Scientist: The target is a bacterial peptidyl-prolyl cis-trans isomerase C. Its sequence, possibly a single domain, is: MRSIRVSHILLTTEELAVTIGDMLKEIDNRELLFRTFAKLAKKYSACGTRSKGGDLGFMEANTSAMELEDAARESPIGEVGGPVKSKFGYHLFIVTEEEQMGDTGIDGIYVGELR

The starting design, an 81-residue minibinder, is: QKKKRKKKIFKALIKAFERFLKAFEANEDKAEKWRKYFLSEAKPIIKDILEVIGEEGGDDEEAKKFLEEIDKLVEKYKKKA

Co-folded model of the target and the binder:
């Protein structure tokens, strides 16, 4: 099972989210990308996490928009994802941390189900 | 490098901008809303991205030229509407 920490920027229109997302996807330096993403989240995100640079922390089931959670769980760490539409608007996101058990080949056992 | 990164980001910005303009060419109501939205909402955010990247590299002259090119495209589509 993959545990992920996600940062996001909640934007109000699709056109903005697509434009900003496309620009962010071309930043090929991870440190610069994360700094830029956090700055934009602090200044422009419509979500309360803006004060934390968009940081949602490690995702728990049903604590974030389902569409965002679903997309983020399929996204590689460090890559800009989105825009994802939810009832709140359009989300750009980055998986900033991940933790896996069994799926990474650690002892080759999916612990939670086989034990 | 920084110069290659800036060029890729500028190219992505032009591509995204033109894609939306082309998608709205046959729909003037959407094009008008998009143009108004871009001038009020998107341009400041794009400027902030380019400034952060320019501060990292210390040279934002190309960013200014790129924003001017985007402004020209906006003006071109404003006159068509």
């Amino acid at each position: 099972m993959r545990s992920i920490r996600v940062s996001h920027i909640l934007l109000t229109t699709e056109e903005l989210a697509v434009t900003i997302g496309d620009m962010l996807k071309e930043i090929d330096n991870r440190e610069l990308l994360f700094r830029t993403f956090a700055k934009l989240a602090k200044k422009y995100s419509a979500c309360g996490t803006r004060s934390k640079g968009g940081d949602l922390g490690f995702m728990e089931a049903n604590t974030s928009a389902m569409e965002l959670e679903d997309a983020a769980r399929e996204s590689p760490i460090g890559e800009v994802g989105g825009p994802v539409k939810s009832k709140f608007g359009y989300h750009l996101f980055i998986v900033t941390e991940e933790e896996q058990m069994g799926d990474t080949g650690i002892d080759g056992i999916y612990v939670g189900e086989l034990r | 490098q920084k110069k290659k990164r800036k060029k890729k980001i500028f190219k992505a910005l032009i591509k995204a901008f033109e894609r939306f303009l082309k998608a709205f060419e046959a729909n003037e109501d959407k094009a008008e809303k998009w143009r108004k939205y871009f001038l009020s909402e998107a341009k400041p955010i794009i400027k902030d991205i380019l400034e952060v990247i320019g501060e990292e590299g210390g040279d934002d002259e190309e960013a200014k030229k790129f924003l001017e090119e985007i402004d020209k495209l906006v003006e071109k589509y404003k006159k068509k509407a």

What is the site like?

Colleague: It is mostly helical, with hydrophobic target residues such as Leu16, Ile20, Met23 and Leu40 among charged ones such as Glu15, Glu26 and Lys43. Two binder helices lie against it. The structures and binding effects here are all computed, not measured, and may be mistaken.

Scientist: Do isoleucine 9 to tyrosine and isoleucine 46 to methionine leave the target bound more firmly than the starting design does?

Colleague: No, about as firmly, by prediction. Tyr9 keeps the target's Ile27, adds its Glu26 and Leu32, and hydrogen-bonds to its Asp28. Met46 meets the target's Met23 as isoleucine does, while binder Ile53 loses Ile27. The added contacts bring no clear benefit, so neither mutation is kept.

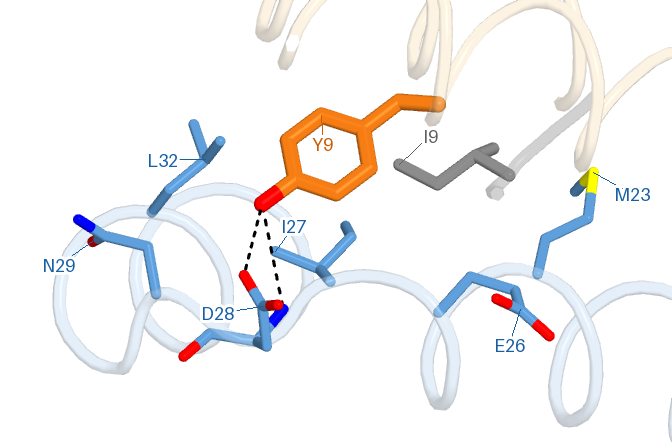
Isoleucine 9 to tyrosine, with the old side chain gray, the new one orange, and target residues including Glu26, Ile27, Asp28 and Leu32 blue. The close-ups each come from a single predicted structure, whose polar contacts are dashed; the text follows the consensus of the predictions, so the two can differ.

Scientist: In what direction, if any, would alanine 16 to isoleucine move binding?

Colleague: Upward, in the prediction. Alanine has no steady target contact, whereas isoleucine reaches the target's Asp22, Met23 and Glu26. Binder Phe17 also gains Met23, although Ile9 loses Ile27. The larger hydrophobic side chain probably fills unused space along the first helix. This mutant becomes the running best.

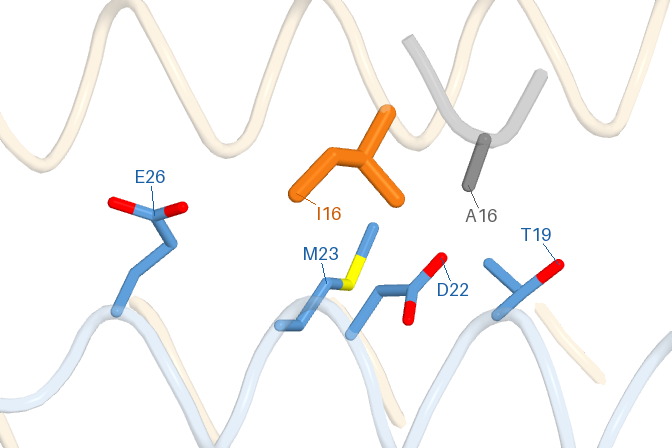
Alanine 16 to isoleucine, with the target's Thr19, Asp22, Met23 and Glu26.

Scientist: Does isoleucine 45 to valine make the binder stick better?

Colleague: No, predicted binding is worse. Ile45, on the second helix, sits against the target's Leu16, Ile20, Leu40 and Tyr44. Valine, a carbon shorter, loses Leu16, which may matter in this setting. Isoleucine stays.

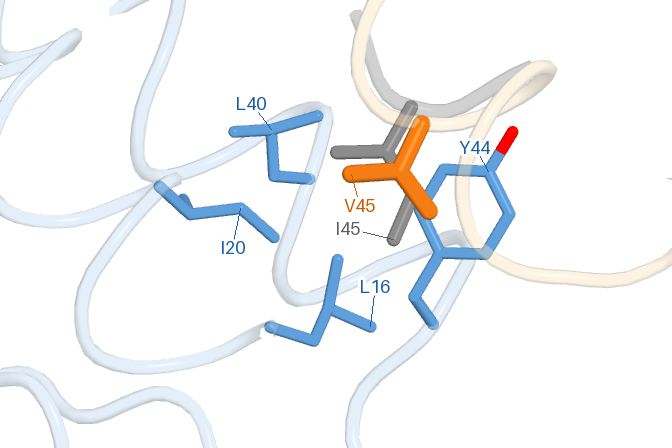
Isoleucine 45 to valine, with the target's Leu16, Ile20, Leu40 and Tyr44.

Scientist: Does isoleucine 9 to leucine tend to improve or spoil binding?

Colleague: It seems to do neither in the model. Isoleucine only grazes the target's Glu26 and Asp28, while leucine rests against Glu26. Several contacts elsewhere disappear, including binder Arg5's salt bridge to Asp28, perhaps offsetting the gain. The running best stands.

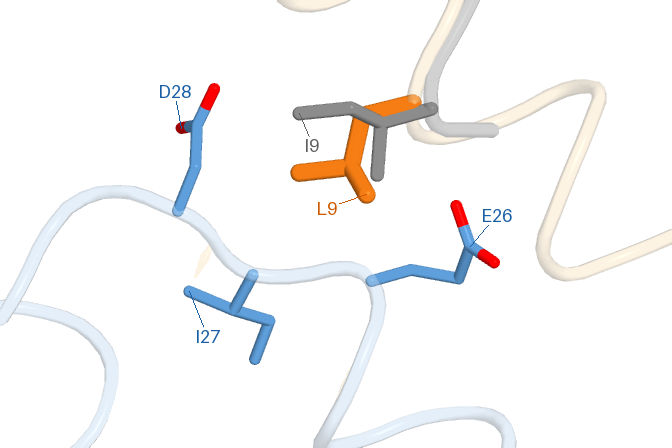
Isoleucine 9 to leucine, with the target's Glu26, Ile27 and Asp28.

Scientist: Does phenylalanine 17 to tyrosine reduce binding?

Colleague: Yes, it is predicted to. Phenylalanine lies against the target's Met23, but here tyrosine has no steady contact. Binder Ala12 picks up Met23, while Arg5, Leu13 and Ile16 lose the target's Asp28, Glu26 and Asp22, respectively. The added hydroxyl may unsettle how the first helix sits, and the mutation is dropped.

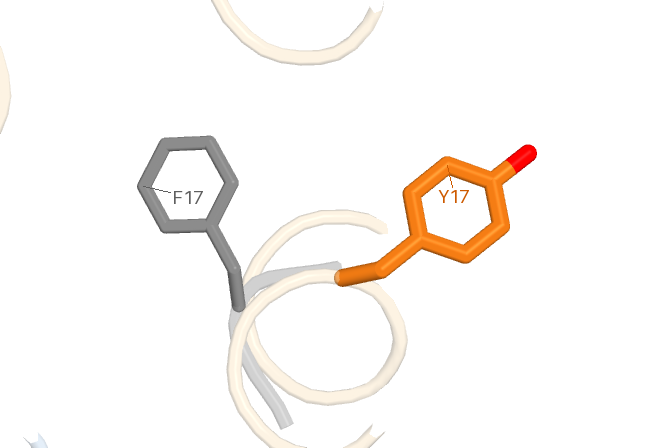
Phenylalanine 17 to tyrosine, with the old binder laid onto the new pose and no target residue near enough to draw.

Scientist: With glutamate 41 to leucine, isoleucine 45 to valine and glycine 57 to tyrosine together, is the target held more firmly?

Colleague: No, less firmly, by prediction. Leu41 settles against the target's Leu16, which glutamate only brushes, but Val45 loses that same residue. Tyr57, in a loop, just skims the target's Leu32. Valine is a suspect, given its earlier result, but the effects cannot be separated. None is kept.

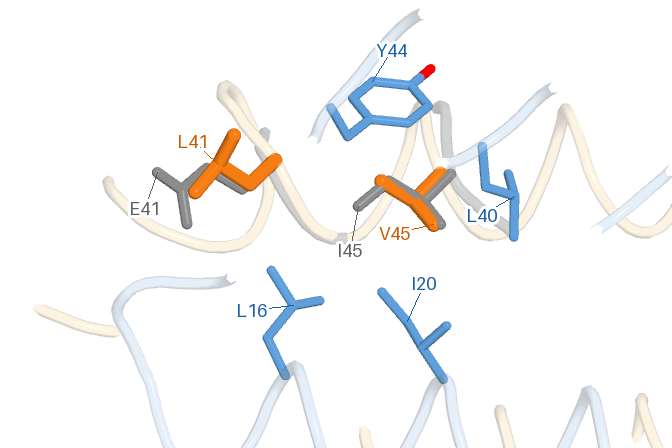
Isoleucine 45 to valine and glutamate 41 to leucine, with the target's Leu16, Ile20, Leu40 and Tyr44.

Scientist: Which way would leucine 39 to methionine with proline 44 to serine move binding?

Colleague: Upward, the model says. Binder position 39 has no steady contact either way. Binder Ser44 keeps proline's backbone hydrogen bond to the target's Tyr44, and adds further hydrogen bonding and close contact with it. Serine's hydroxyl is a plausible cause, though neither mutation appears alone. Both enter the running best.

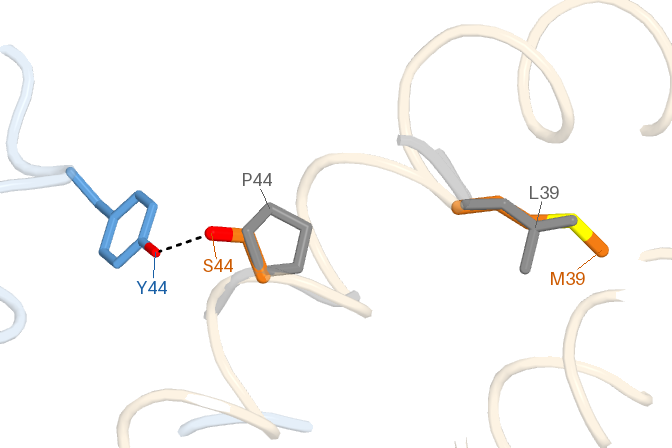
Proline 44 to serine and leucine 39 to methionine, with the target's Tyr44.

Scientist: Do leucine 13 to valine and isoleucine 45 to valine make the binder stick better?

Colleague: No, they worsen predicted binding. Leu13 spans the target's Met23 and Glu26, whereas valine reaches only Met23. Val45 again loses the target's Leu16, though it gains a backbone hydrogen bond to Tyr44. Either shortening could contribute, and the pair is discarded.

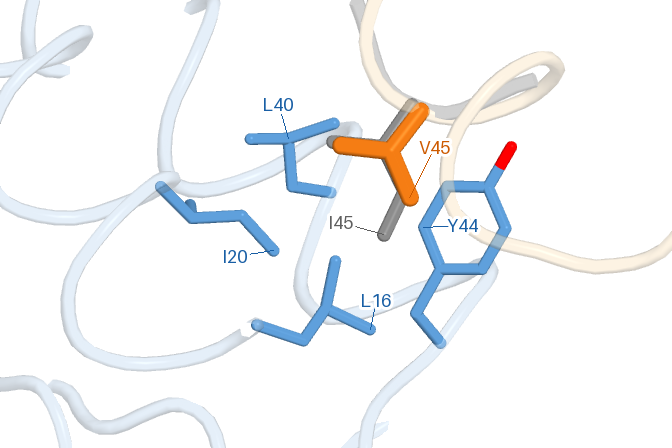
Isoleucine 45 to valine, with the target's Leu16, Ile20, Leu40 and Tyr44.

Scientist: Would leucine 13 to phenylalanine improve or spoil binding?

Colleague: It is expected to spoil it. The ring keeps the target's Met23 but loses Glu26. Binder Ile49 and Ile53 also lose the target's Met23 and Ile27, despite a new salt bridge from binder Glu51 to the target's Lys39. Both smaller and larger replacements miss Glu26, suggesting leucine's shape fits best. It stays.

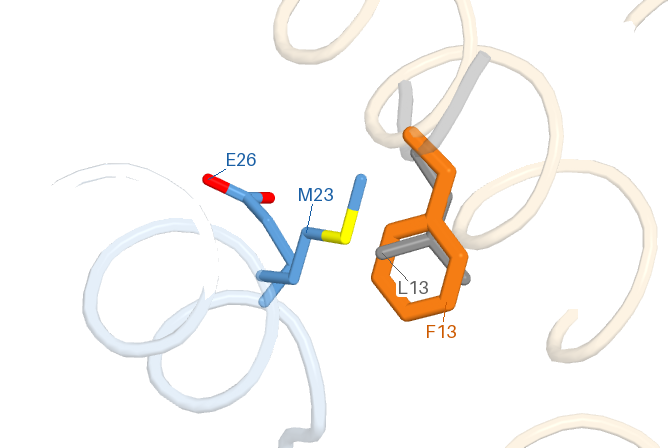
Leucine 13 to phenylalanine, with the target's Met23 and Glu26.

Scientist: Does isoleucine 45 to valine alone reduce binding, now that the binder has Met39 and Ser44?

Colleague: No, predicted binding holds. Valine still loses the target's Leu16 but gains the backbone hydrogen bond to Tyr44, which may compensate. Binder Val52 gains the target's Leu32, while Ile53 loses Ile27. This points to Val13 as the liability in the earlier pair. The running best is unchanged.

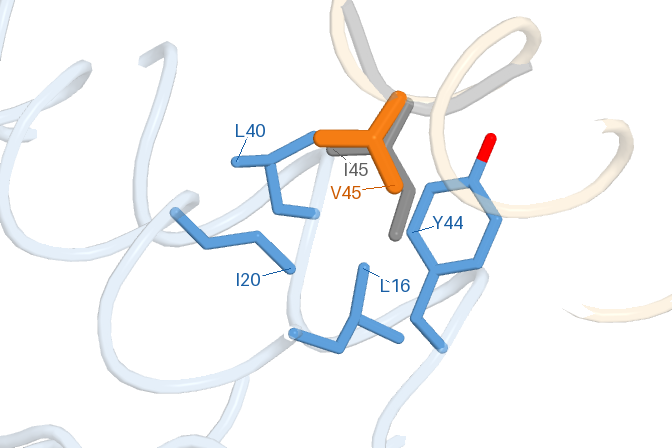
Isoleucine 45 to valine, with the target's Leu16, Ile20, Leu40 and Tyr44.

Scientist: Does alanine 42 to glycine with isoleucine 45 to valine give firmer binding than the running best?

Colleague: Yes, firmer in the prediction. Position 42 only grazes the target's Leu16 either way, and Val45 makes the same trade as before. Binder Glu41 gains the target's Tyr44, and Val52 gains Leu32. Since valine alone is neutral, glycine appears to tip the balance, perhaps by letting the helix settle differently. Both are carried forward.

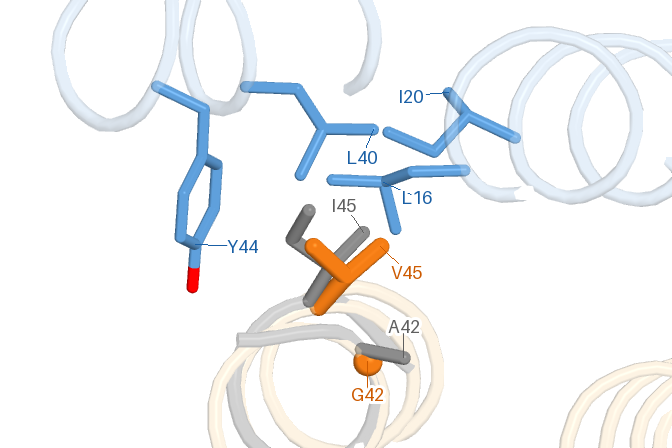
Isoleucine 45 to valine and alanine 42 to glycine, with the target's Leu16, Ile20, Leu40 and Tyr44.

Scientist: Where would phenylalanine 17 to tyrosine, phenylalanine 20 to serine and asparagine 27 to arginine take binding?

Colleague: Downward, as modelled. Tyr17 keeps the target's Met23 this time, and Arg27, in a loop, gains a salt bridge to its Glu15. But Ser20 trades the ring's broad contact with the target's Glu15, Leu16 and Thr19 for a hydrogen bond to Thr19. That loss may hurt, though Tyr17 is also unfavorable alone. All three are dropped.

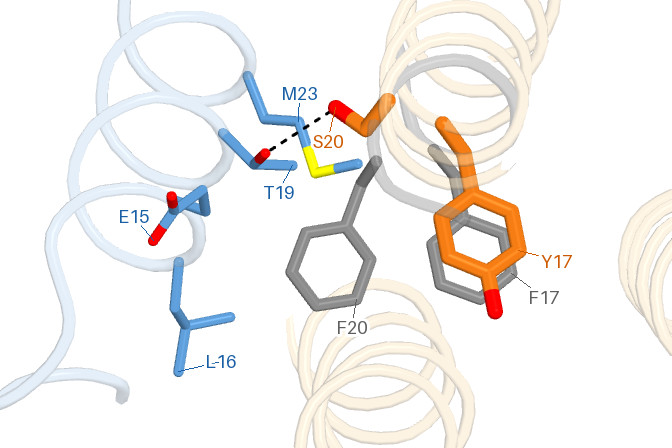
Phenylalanine 20 to serine and phenylalanine 17 to tyrosine, with the target's Glu15, Leu16, Thr19 and Met23.

Scientist: Do lysine 30 to arginine, phenylalanine 38 to leucine and glutamate 41 to leucine help the binder stick?

Colleague: Yes, they improve predicted binding. Lys30, in a loop, has no steady contact, but arginine forms a salt bridge with the target's Glu15. Leu38 retains the target's Thr13, and Leu41 retains its Leu16 and Tyr44, offering them a nonpolar surface in place of a charge. The credit cannot be divided, especially as Leu41 also appears in an earlier losing mutant. All three join the running best.

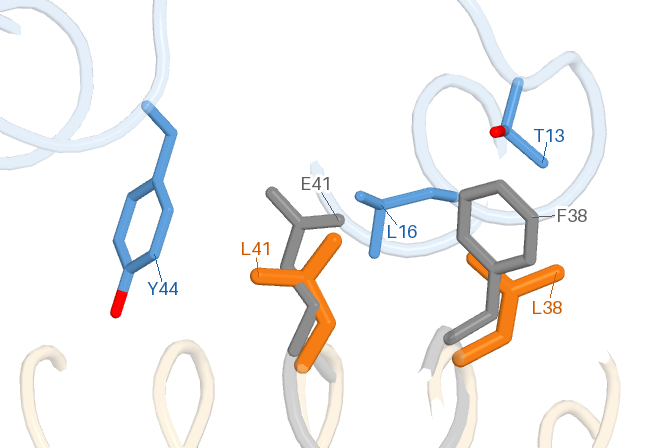
Glutamate 41 to leucine and phenylalanine 38 to leucine, with the target's Thr13, Leu16 and Tyr44.

Scientist: Do serine 40 to asparagine, glutamate 51 to serine and glycine 57 to tyrosine improve or spoil binding?

Colleague: Neither, by prediction. Position 40 still has no steady contact, and position 51 still just brushes the target's Lys39. Tyr57 skims the target's Leu32, while binder Glu56 gains Leu32 and a salt bridge to Arg35. These changes seem too peripheral to matter, and none is kept.

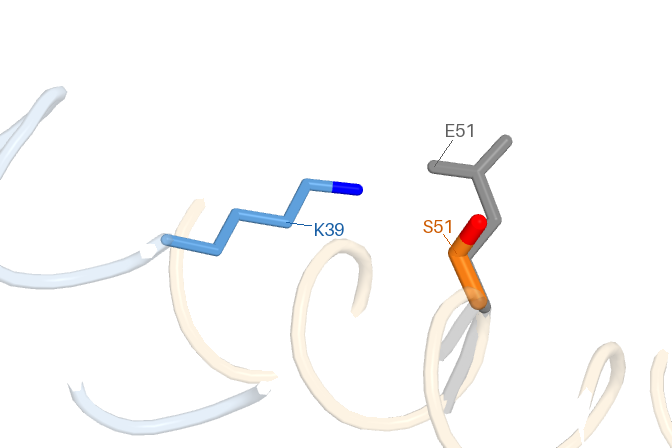
Glutamate 51 to serine, with the target's Lys39.

Scientist: Does isoleucine 9 to leucine reduce binding in the present design?

Colleague: No, modelled binding holds. Leucine again replaces glancing contact with the target's Glu26 and Asp28 with a closer fit against Glu26. This time nothing is lost elsewhere, yet there is no gain, so the position seems simply tolerant. Isoleucine stays.

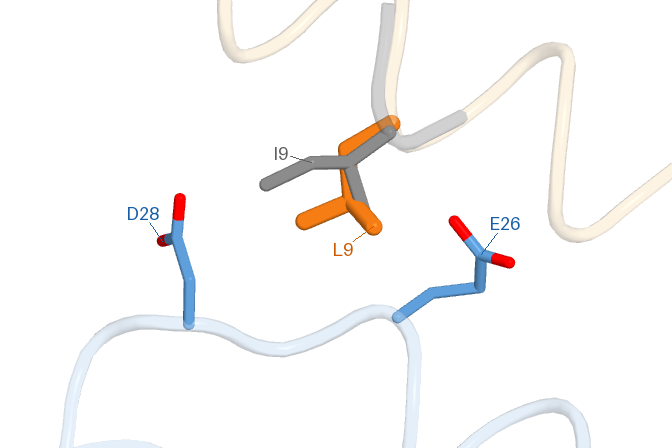
Isoleucine 9 to leucine, with the target's Glu26 and Asp28.

Scientist: Does phenylalanine 17 to leucine leave the target bound more firmly?

Colleague: No, just as firmly in the prediction. Leucine keeps the target's Met23, while binder Ile16 gains its Thr19 and Asp48 lies closer against its Lys43. A nonpolar side chain seems sufficient here, with or without a ring. The running best keeps phenylalanine.

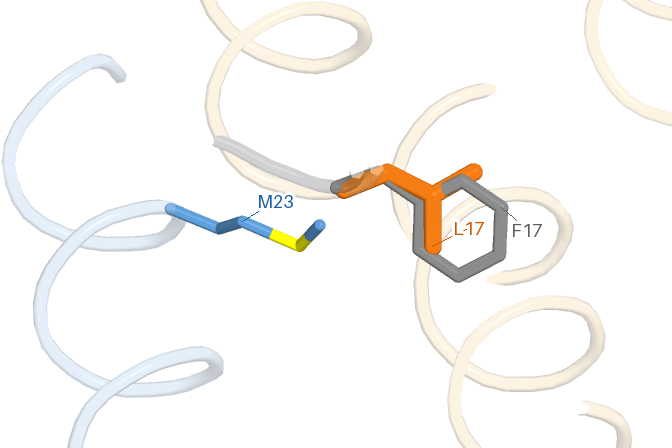
Phenylalanine 17 to leucine, with the target's Met23.

Scientist: Which design is best overall?

Colleague: The one with Ile16, Arg30, Leu38, Met39, Leu41, Gly42, Ser44 and Val45. It is predicted to bind far better than the start, with a confidently modelled interface. Its sequence is: QKKKRKKKIFKALIKIFERFLKAFEANEDRAEKWRKYLMSLGKSVIKDILEVIGEEGGDDEEAKKFLEEIDKLVEKYKKKA

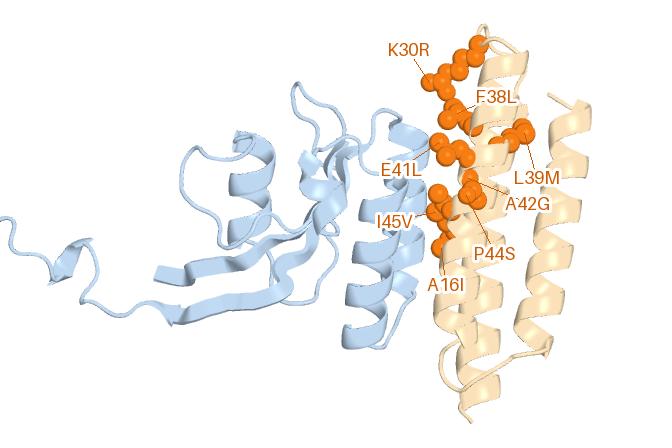
The final complex, with the target pale blue, the binder pale orange and side chains that differ from the start as orange spheres.

Scientist: So what does this target want from a binder?

Colleague: The predictions favor hydrophobic cover from both helices. On the first, binder Leu13, Ile16 and a nonpolar residue at 17 surround the target's Met23, while Phe20 covers its Glu15, Leu16 and Thr19. On the second, binder Leu41, Val45, Ile46, Ile49 and Ile53 follow the hydrophobic surface from the target's Leu16 and Tyr44 to its Ile27 and Leu32.

Polar contacts frame that core in the favored design. Binder Ser44 and Asp48 hydrogen-bond to the target's Tyr44, and Asp48 pairs with its Lys43. Binder Arg5, Arg19 and Arg30 meet the target's Asp28, Asp22 and Glu15, respectively.

The predictions argue against valine or phenylalanine at binder position 13, tyrosine at 17 and, less certainly, serine at 20. Valine at 45 depends on its neighbors and is favored only alongside Ser44 and Gly42. Extra contacts at the edges, around positions 9 and 57, bring no predicted gain.